Changes to a minibinder against a Muribaculaceae SPOR domain-containing protein

The target was a SPOR domain-containing protein from Muribaculaceae, possibly just one domain of it.

Target sequence: MFAAGALLLLSGCDFFRVLAGRPTGDELGELSAKREAALERLEAERLAQQDDSVRRAGLAEAWVSDSVCVREAMESGRAVFKRISDLKVRPSEVPDCRFCLMMGYFNNRANAERLFARISSDGHSPMLVPFESGATGVALFPSSSAAEILGKIDEVRGKDYFPPDFWIVWNTQKYN

Starting minibinder, 79 residues: MSLRERAEAILREVEEFRRRYPDDEDLRHLAEVARAAVEAAGDPEEARRRLRLFKVGLEDLFGYGRITRELAARIRAYI

Predicted structure:
């Protein structure tokens, strides 16, 4: 009887706030802090997404720019480009670059090693590229754009080891 | 149709086609150009620039036989 009457006599702001489901003053402070923290996390996530979007858009634009340059070079007969997706090279064996110049393709590895040595003796840094066929390619000039690799060909175009049937590897996976 | 609606339609067409070739990186890059146009829709000049870039990429892949005549025709209707 006293306990029930005392609860009714405590019918001030706290009692009505509890009955109406309203938070107390301490609960309002905690809710405000949680809202501020949530807003900070949302803003940080938004900025990170914007940065990633800008980066991905730039990579896609670079891919389009290279596509135009490749098409123009092939139409003019300046060079042959082959997409890595059309080649039988394991992904882990592909040079870590968007473009490279294929100087030779040999069924006999010893012939590839001779070309590799000849190019190396001329001061360049060739790479041996194994194919699934068992053949070995000799690659040169890892490059980040079609314009770059096309310009670099001139460094070797006049050499006695420069093949008339050269081609350029295009790794379209390197726009990530 | 608004620039946003056009860019979104283009992105849907490319993404639907990519379901048949999920590992094709060229189709992924083409989709990213379309996505950039959608994300730029609040800036009409930038959105139009991104759609022009998309058309360049589309015609390149069509010329290489990487996309069908039907898909190219549907997408051109939105550009």
């Amino acid at each position: 009887m006293f306990a029930a009457g005392a609860l009714l006599l405590l019918s001030g702001c706290d009692f009505f706030r509890v009955l109406a489901g309203r938070p107390t003053g301490d609960e309002l402070g905690e809710l405000s802090a949680k809202r501020e923290a949530a807003l900070e996390r949302l803003e940080a996530e938004r900025l990170a997404q914007q940065d990633d979007s800008v980066r991905r858009a730039g990579l896609a634009e670079a891919w389009v720019s290279d596509s135009v340059c490749v098409r123009e070079a092939m139409e003019s007969g300046r060079a042959v480009f082959k997409r890595i997706s059309d080649l039988k090279v394991r992904p882990s064996e592909v040079p870590d670059c968007r473009f490279c110049l294929m100087m030779g393709y040999f069924n006999n590895r010893a012939n590839a090693e001779r070309l590799f040595a000849r190019i190396s003796s001329d001061g360049h840094s060739p790479m041996l590229v194994p194919f699934e066929s068992g053949a070995t390619g000799v690659a040169l000039f890892p490059s980040s754009s079609a314009a770059e690799i096309l310009g670099k060909i001139d460094e070797v175009r006049g050499k006695d080891y420069f093949p008339p049937d050269f081609w350029i590897v295009w790794n379209t996976q390197k726009y990530n | 149709m608004s620039l946003r609606e056009r860019a979104e339609a283009i992105l849907r067409e490319v993404e639907e086609f990519r379901r048949r070739y999920p590992d094709d990186e060229d189709l992924r890059h083409l989709a990213e150009v379309a996505r950039a146009a959608v994300e730029a829709a609040g800036d009409p000049e930038e959105a139009r620039r991104r759609l022009r870039l998309f058309k360049v990429g589309l015609e390149d892949l069509f010329g290489y036989g990487r996309i069908t005549r039907e898909l190219a025709a549907r997408i051109r209707a939105y550009i």

The site lay along a target helix bearing R56, E61, W63 and V64, with strand residue R83 and the loop from T172 to N176 nearby. All structures and effects below came from prediction and may not reflect real binding. Each variant was built on and compared with the best design so far, called the template. Residues belong to the binder unless marked as the target's.

1. The first variant carried H29E, V38I and G57A. H29 had rested against target W63 and Y175 and hydrogen-bonded to the target T172 backbone. V38 had no stable contact, and G57 grazed target W63 and V64. The changes were predicted to hurt binding badly. No reliable complex emerged. A carboxylate may have suited the aromatic patch poorly, although its effect was not isolated.

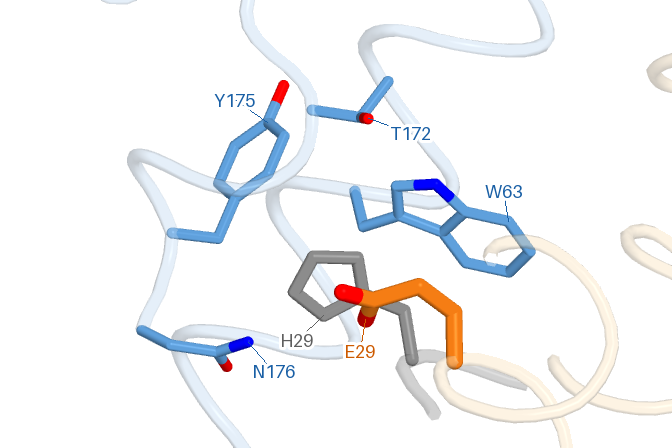
H29E (old side chain gray, new orange) beside target W63, T172 and Y175 (blue). Each close-up shows one of several predicted models, with close polar atoms joined by dashes; the text counts only contacts that most of the models share.

2. H29R again replaced the histidine, while R50Q removed a salt bridge to target E61 and Y64F altered a residue lying against target M74 and R83. Introduced together, they gave a much lower predicted affinity. The binder could not be placed with confidence, leaving no contacts to explain the loss.

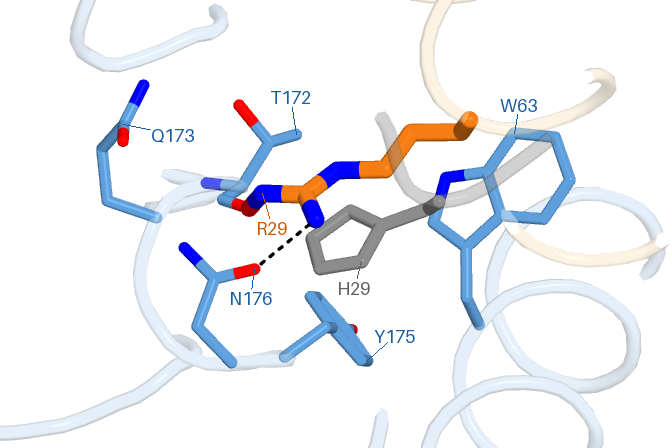
H29R near target W63, T172 and Y175.

3. E39A, L53Y and R66D replaced, respectively, a hydrogen-bond partner of target S53, a leucine against target E61 and a positive charge close to target R83. For this variant, the interface was predicted to bind far worse. Its pose was uncertain. Removing the charge repulsion had looked favorable, but the lost hydrogen bond or the bulky tyrosine may have outweighed it.

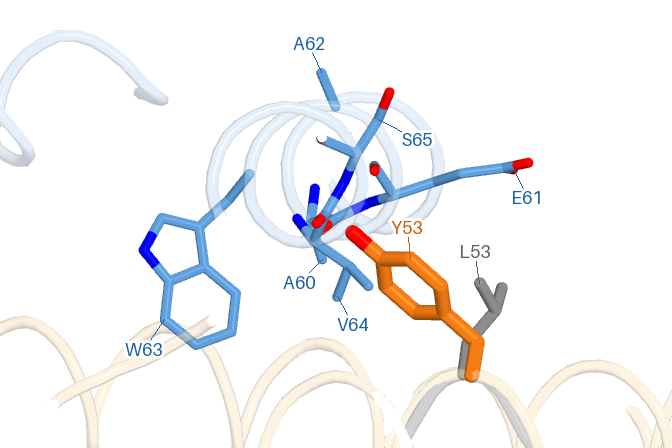
L53Y near target E61 and V64.

4. R49L and R50L replaced the arginines paired with target E61, and L61F enlarged a residue touching target W63. Following these changes, the binder was expected to bind much more weakly. The model found no dependable arrangement. Leaving the glutamate beside leucines, or crowding the tryptophan, could have been responsible.

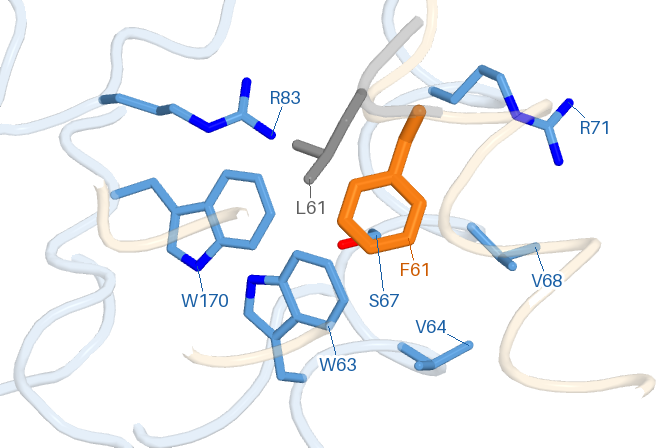
L61F near target W63, V64 and S67.

5. H29K revisited the histidine on target W63 and Y175, R52E changed a residue without stable contact, and D60A removed a salt bridge to target R83. The set was predicted to enhance affinity and became the template. K29 lay against target W63 and hydrogen-bonded to the target Y175 backbone. A60 settled against target S67 and V68, and E59 gained a backbone hydrogen bond with target R71. A small nonpolar residue at 60 probably let the helices fit closely, offsetting losses that included the salt bridge from E32 to target R56.

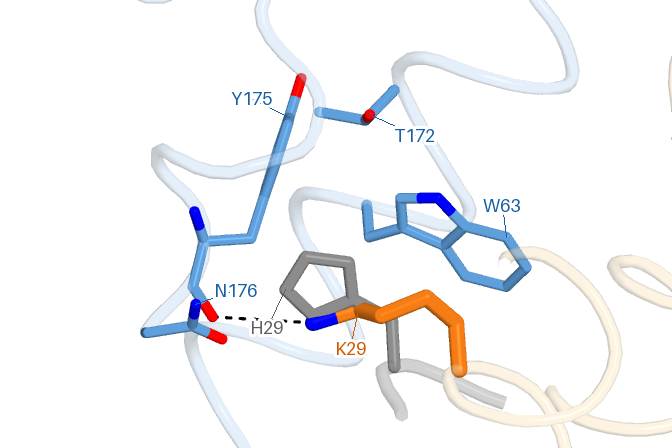
H29K beside target W63, T172 and Y175.

6. Next came E25N, E46Y and F62Y. In the new template, E25 hydrogen-bonded to target S85 and T172, E46 sat near the like charge of target E61, and F62 had no stable contact. The changes were predicted to hurt binding severely. N25 only brushed target Q173 and N176, and the tyrosines only skimmed target A57 and R71. R50 gained a salt bridge to target E61, but R49 lost its own, as did E39 with target R56. Trading defined polar contacts for glancing ones may have contributed.

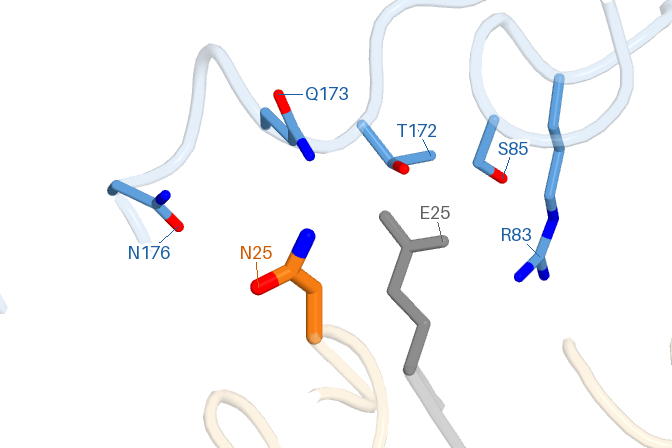
E25N near target S85, T172 and Q173.

7. R28T, L53F and L61I replaced an arginine grazing target N176, a leucine against target E61 and V64, and a leucine against target W63. They left predicted affinity about the same, and the template stayed. F53 kept the leucine's partners, suggesting room for a ring. T28 had no lasting contact, and I61 left target W63 to graze target R71. New contacts from K29 to target N176 and V33 to target A60 may have compensated.

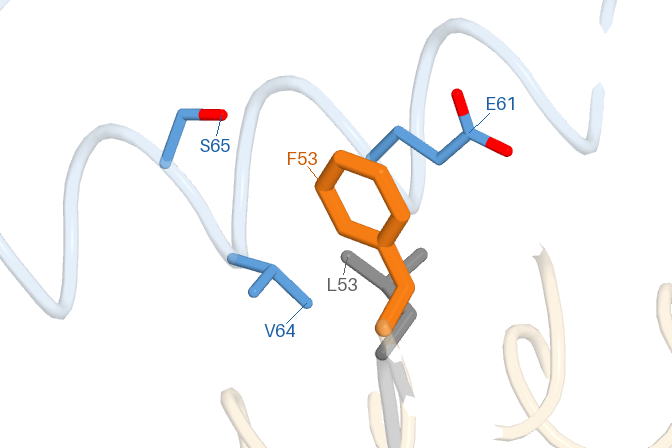
L53F beside target E61, V64 and S65.

8. This variant combined R28K, V56M and I75V. R28 had grazed target N176, V56 had rested on target V64, and I75 had no stable contact. The interface was predicted to bind better, and all three changes entered the template. M56 reached target V68, plausibly because a long, flexible nonpolar chain suited that surface. K28 and V75 added no direct contact. D26 gained packing with target W63, and K29 with target Y175, along with a hydrogen bond to target N176, while E39 lost its salt bridge to target R56.

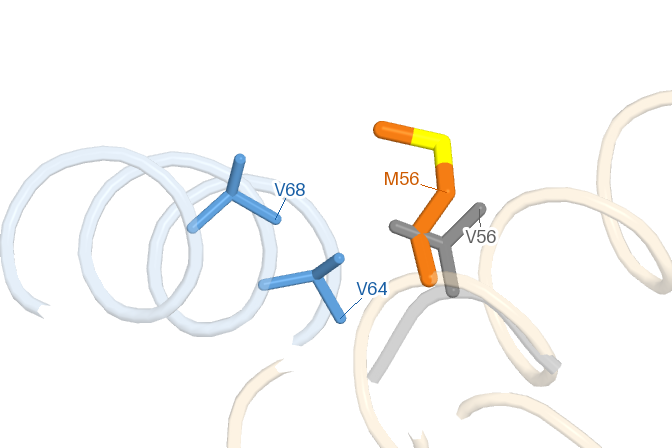
V56M beside target V64 and V68.

9. D26Q, K29F and A60Q were tried together. D26 had touched target W63 and paired with target R83, K29 had engaged target W63, Y175 and N176, and A60 had nestled against target S67 and V68. Following the changes, modelled binding was far weaker. Q26 made no stable contact, F29 lay against target A60, W63 and Y175 without hydrogen bonds, and Q60 kept target V68 and R71 but lost target S67. L30 also left target W63. The missing salt bridge and extra bulk were plausible causes.

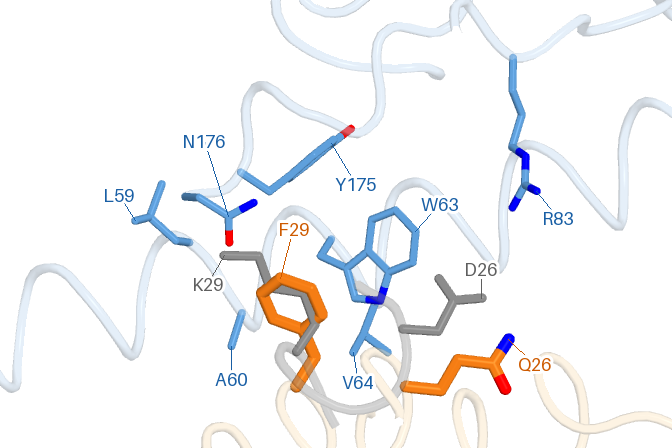
K29F and D26Q near target W63, R83 and Y175.

10. E25K, L30P and R50K replaced a hydrogen-bond partner of target T172, a leucine on target W63 and an arginine paired with target E61. The set was predicted to reduce affinity sharply. No trustworthy pose resulted. Proline was the likeliest cause, since it lacks the backbone NH needed within a helix.

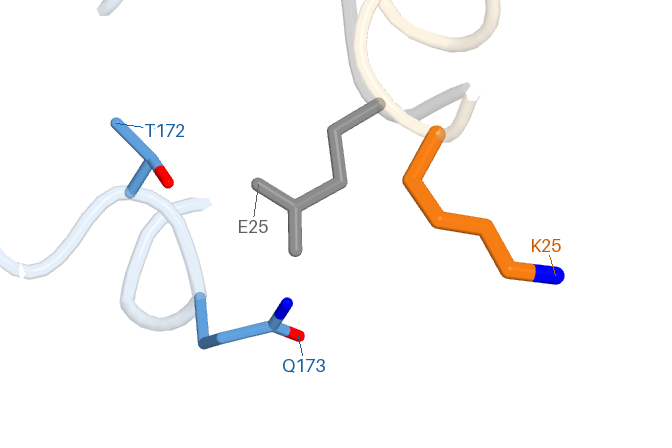
E25K near target T172 and Q173.

11. E25S, R50Q and L61N altered the contacts with target T172, E61 and W63, respectively. They were predicted to make little difference to binding and were not kept. S25 hydrogen-bonded to the target T172 backbone, and Q50 lost steady contact. N61 stayed against target W63 and added hydrogen bonds to target S67 and R83, which perhaps made up for the lost salt bridge.

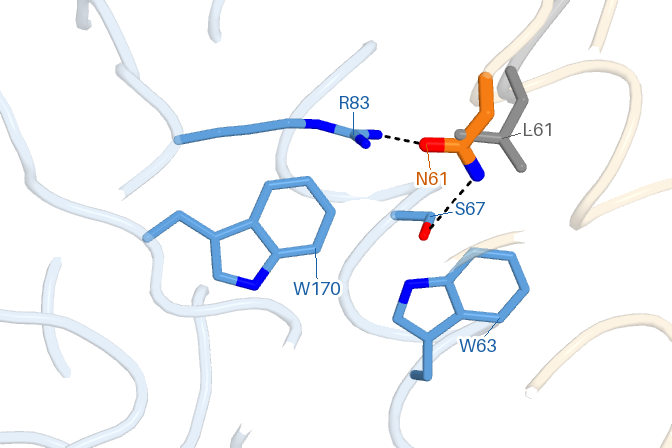
L61N beside target W63, S67 and R83.

12. L30V, M56Y and Y64T replaced residues resting on target W63, V68 and R83, respectively. They gave a greatly reduced predicted affinity. V30 held its contact, but Y56 only brushed target V64 and V68, and T64 shifted to target R71. F62 lost its backbone hydrogen bond with target R71, and R50 its salt bridge. A rigid ring at 56 and a short chain at 64 probably fitted less well.

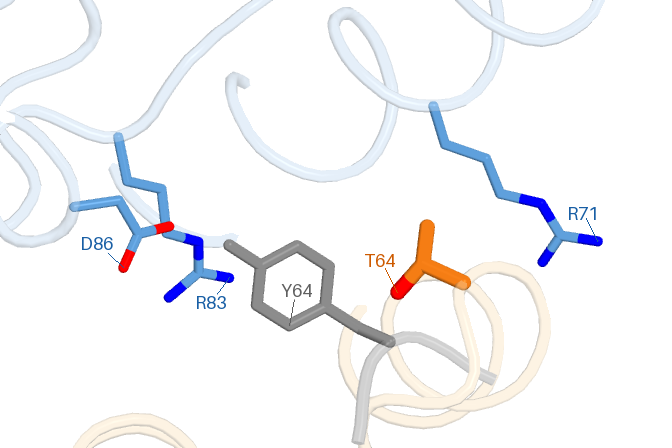
Y64T near target R71, R83 and D86.

13. E25W, E32M and A36V replaced a hydrogen-bond partner of target T172 and residues in glancing contact with target R56, A57 and A60. The interface was predicted to bind about as before, so the template stayed. W25 lay on target Q173, M32 on target R56, L59 and A60, and V36 on target R56 and A57. The added packing may have been canceled by lost contacts from D26 to target W63, L53 to target E61 and A60 to target R71.

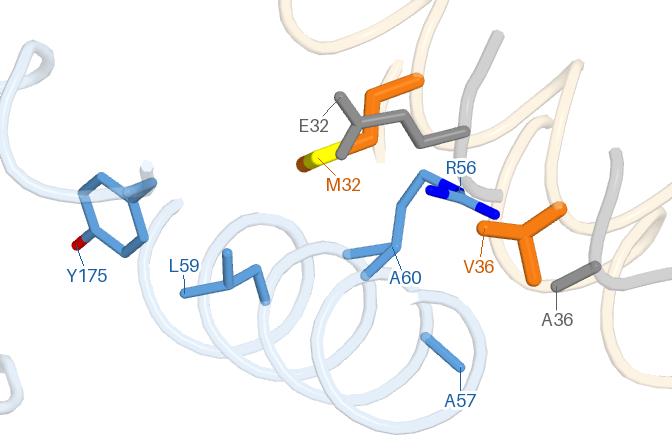
E32M and A36V beside target R56, A57, L59 and A60.

14. This variant carried A60D, F62W and Y64Q. A60 had sat against target S67 and V68, both it and F62 had made backbone hydrogen bonds with target R71, and Y64 had lain on target R83. Expected binding was much weaker, with no convincing pose. Restoring aspartate may have spoiled the close fit at 60, though the neighboring changes could also have mattered.

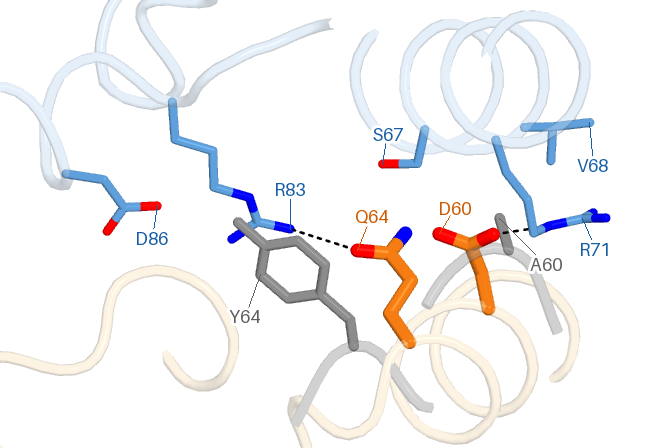
A60D and Y64Q near target S67, V68, R71 and R83.

15. D26K reversed the charge paired with target R83, K29F replaced the lysine on target W63 and Y175, and V33N made a contact with target A60 polar. The set was predicted to reduce affinity heavily. The complex could not be modelled reliably. Repulsion between K26 and target R83 was one plausible reason.

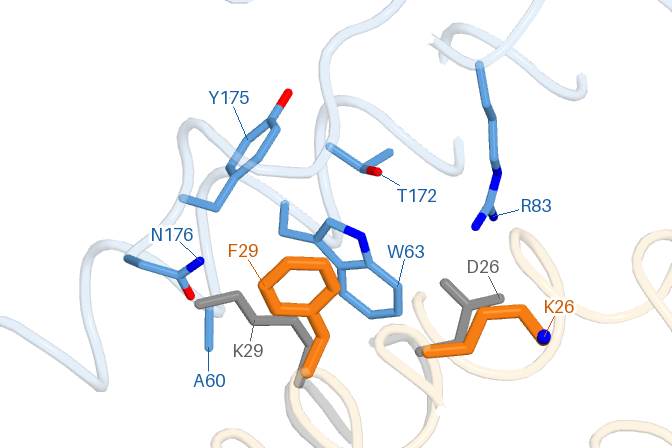
K29F and D26K near target W63, R83 and Y175.

16. D26N neutralized the partner of target R83, while K28Q and G57N replaced residues grazing target N176 and V64. The changes were predicted to hurt binding greatly. The binder adopted a different pose, with N26 hydrogen-bonded to target S125 and N57 against target M127 and L128. The original site may have had too little room for asparagine at 57, or needed the charge at 26.

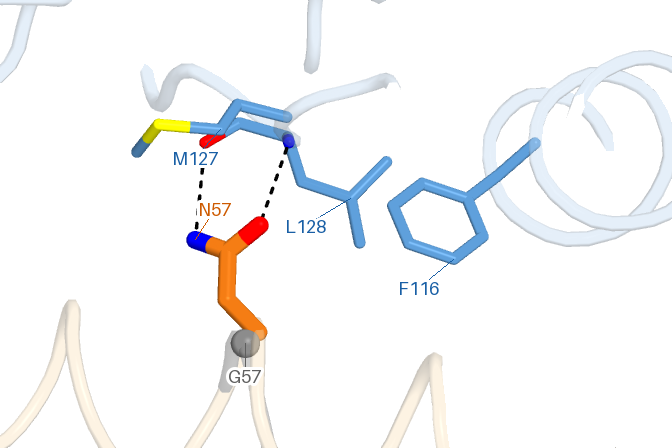
G57N near target F116, M127 and L128.

17. E32D shortened a residue brushing target R56 and A60, R50A removed the salt bridge to target E61, and Y64F stripped the hydroxyl from the ring on target R83. Together they gave a lower predicted affinity. D32 only skimmed target A60, A50 had no stable contact, and F64 moved to target V70 and R71. Unlike in variant 11, no new hydrogen bonds appeared to offset the lost salt bridge, which may explain the drop.

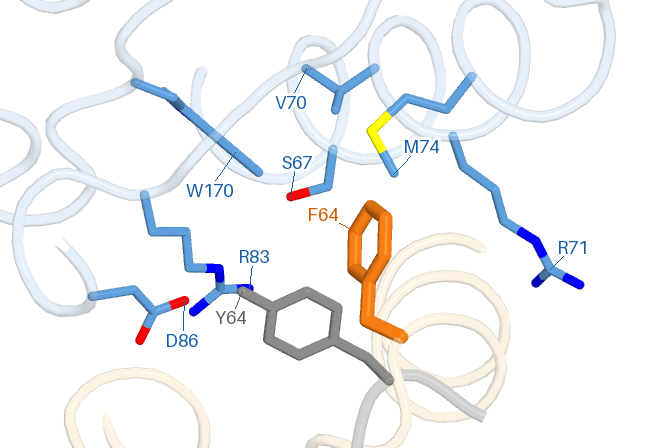
Y64F near target V70, R71 and R83.

18. K29M, A36I and L61V were combined. K29 had lain on target W63 and Y175 and hydrogen-bonded to target Y175 and N176, A36 had grazed target A57, and L61 had touched target W63. The interface was predicted to bind better, and this became the template. M29 kept both aromatic partners without the hydrogen bonds, I36 reached target A57, and V61 stayed on target W63. E39 regained its salt bridge to target R56, though its hydrogen bond to target S53 and some packing by V33 and L53 were lost. A better nonpolar fit probably helped, but no single change was isolated.

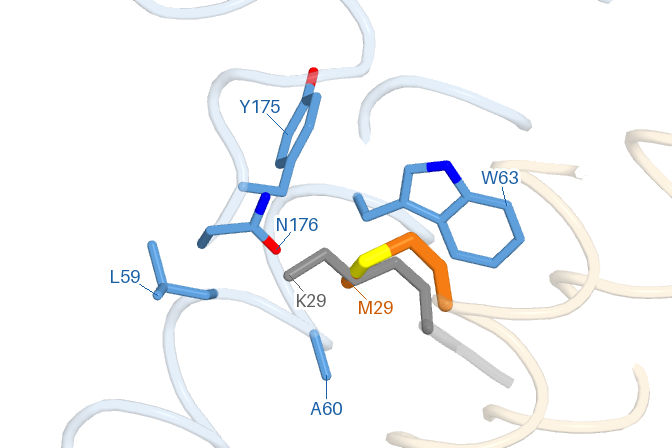
K29M beside target W63, Y175 and N176.

Variant 18 was the best design overall, with a confidently modelled interface and far better predicted binding than the start. It retained R28K, H29M, A36I, R52E, V56M, D60A, L61V and I75V.

Final sequence: MSLRERAEAILREVEEFRRRYPDDEDLKMLAEVARIAVEAAGDPEEARRRLELFKMGLEAVFGYGRITRELAARVRAYI

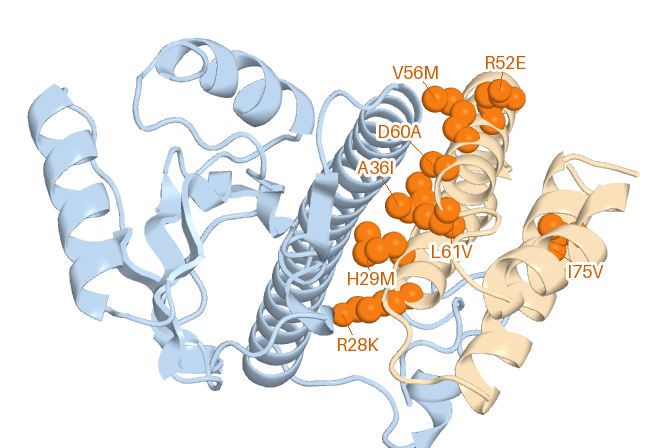
The final complex, with the target pale blue, the binder pale orange and side chains that differ from the start as orange spheres.

The predictions favored a nonpolar core around target W63, built from a flexible, unbranched chain at 29, leucine at 30 and a modest side chain at 61. Along the same target helix, they favored I36 on target A57, L53 on target V64, M56 on target V68 and a small A60 against target S67 and V68. Matched charges framed this core: D26 with target R83, E32 and E39 with target R56, and, less strictly, R50 with target E61. Y64 lay on target R83 and hydrogen-bonded to target D86, while A60 and F62 made backbone hydrogen bonds with target R71.

Because changes always came in groups, the cautions were tentative. The predictions disfavored variants that replaced D26 or Y64, put proline at 30, placed phenylalanine, glutamate or arginine at 29, or enlarged the small residues at 57 and 60.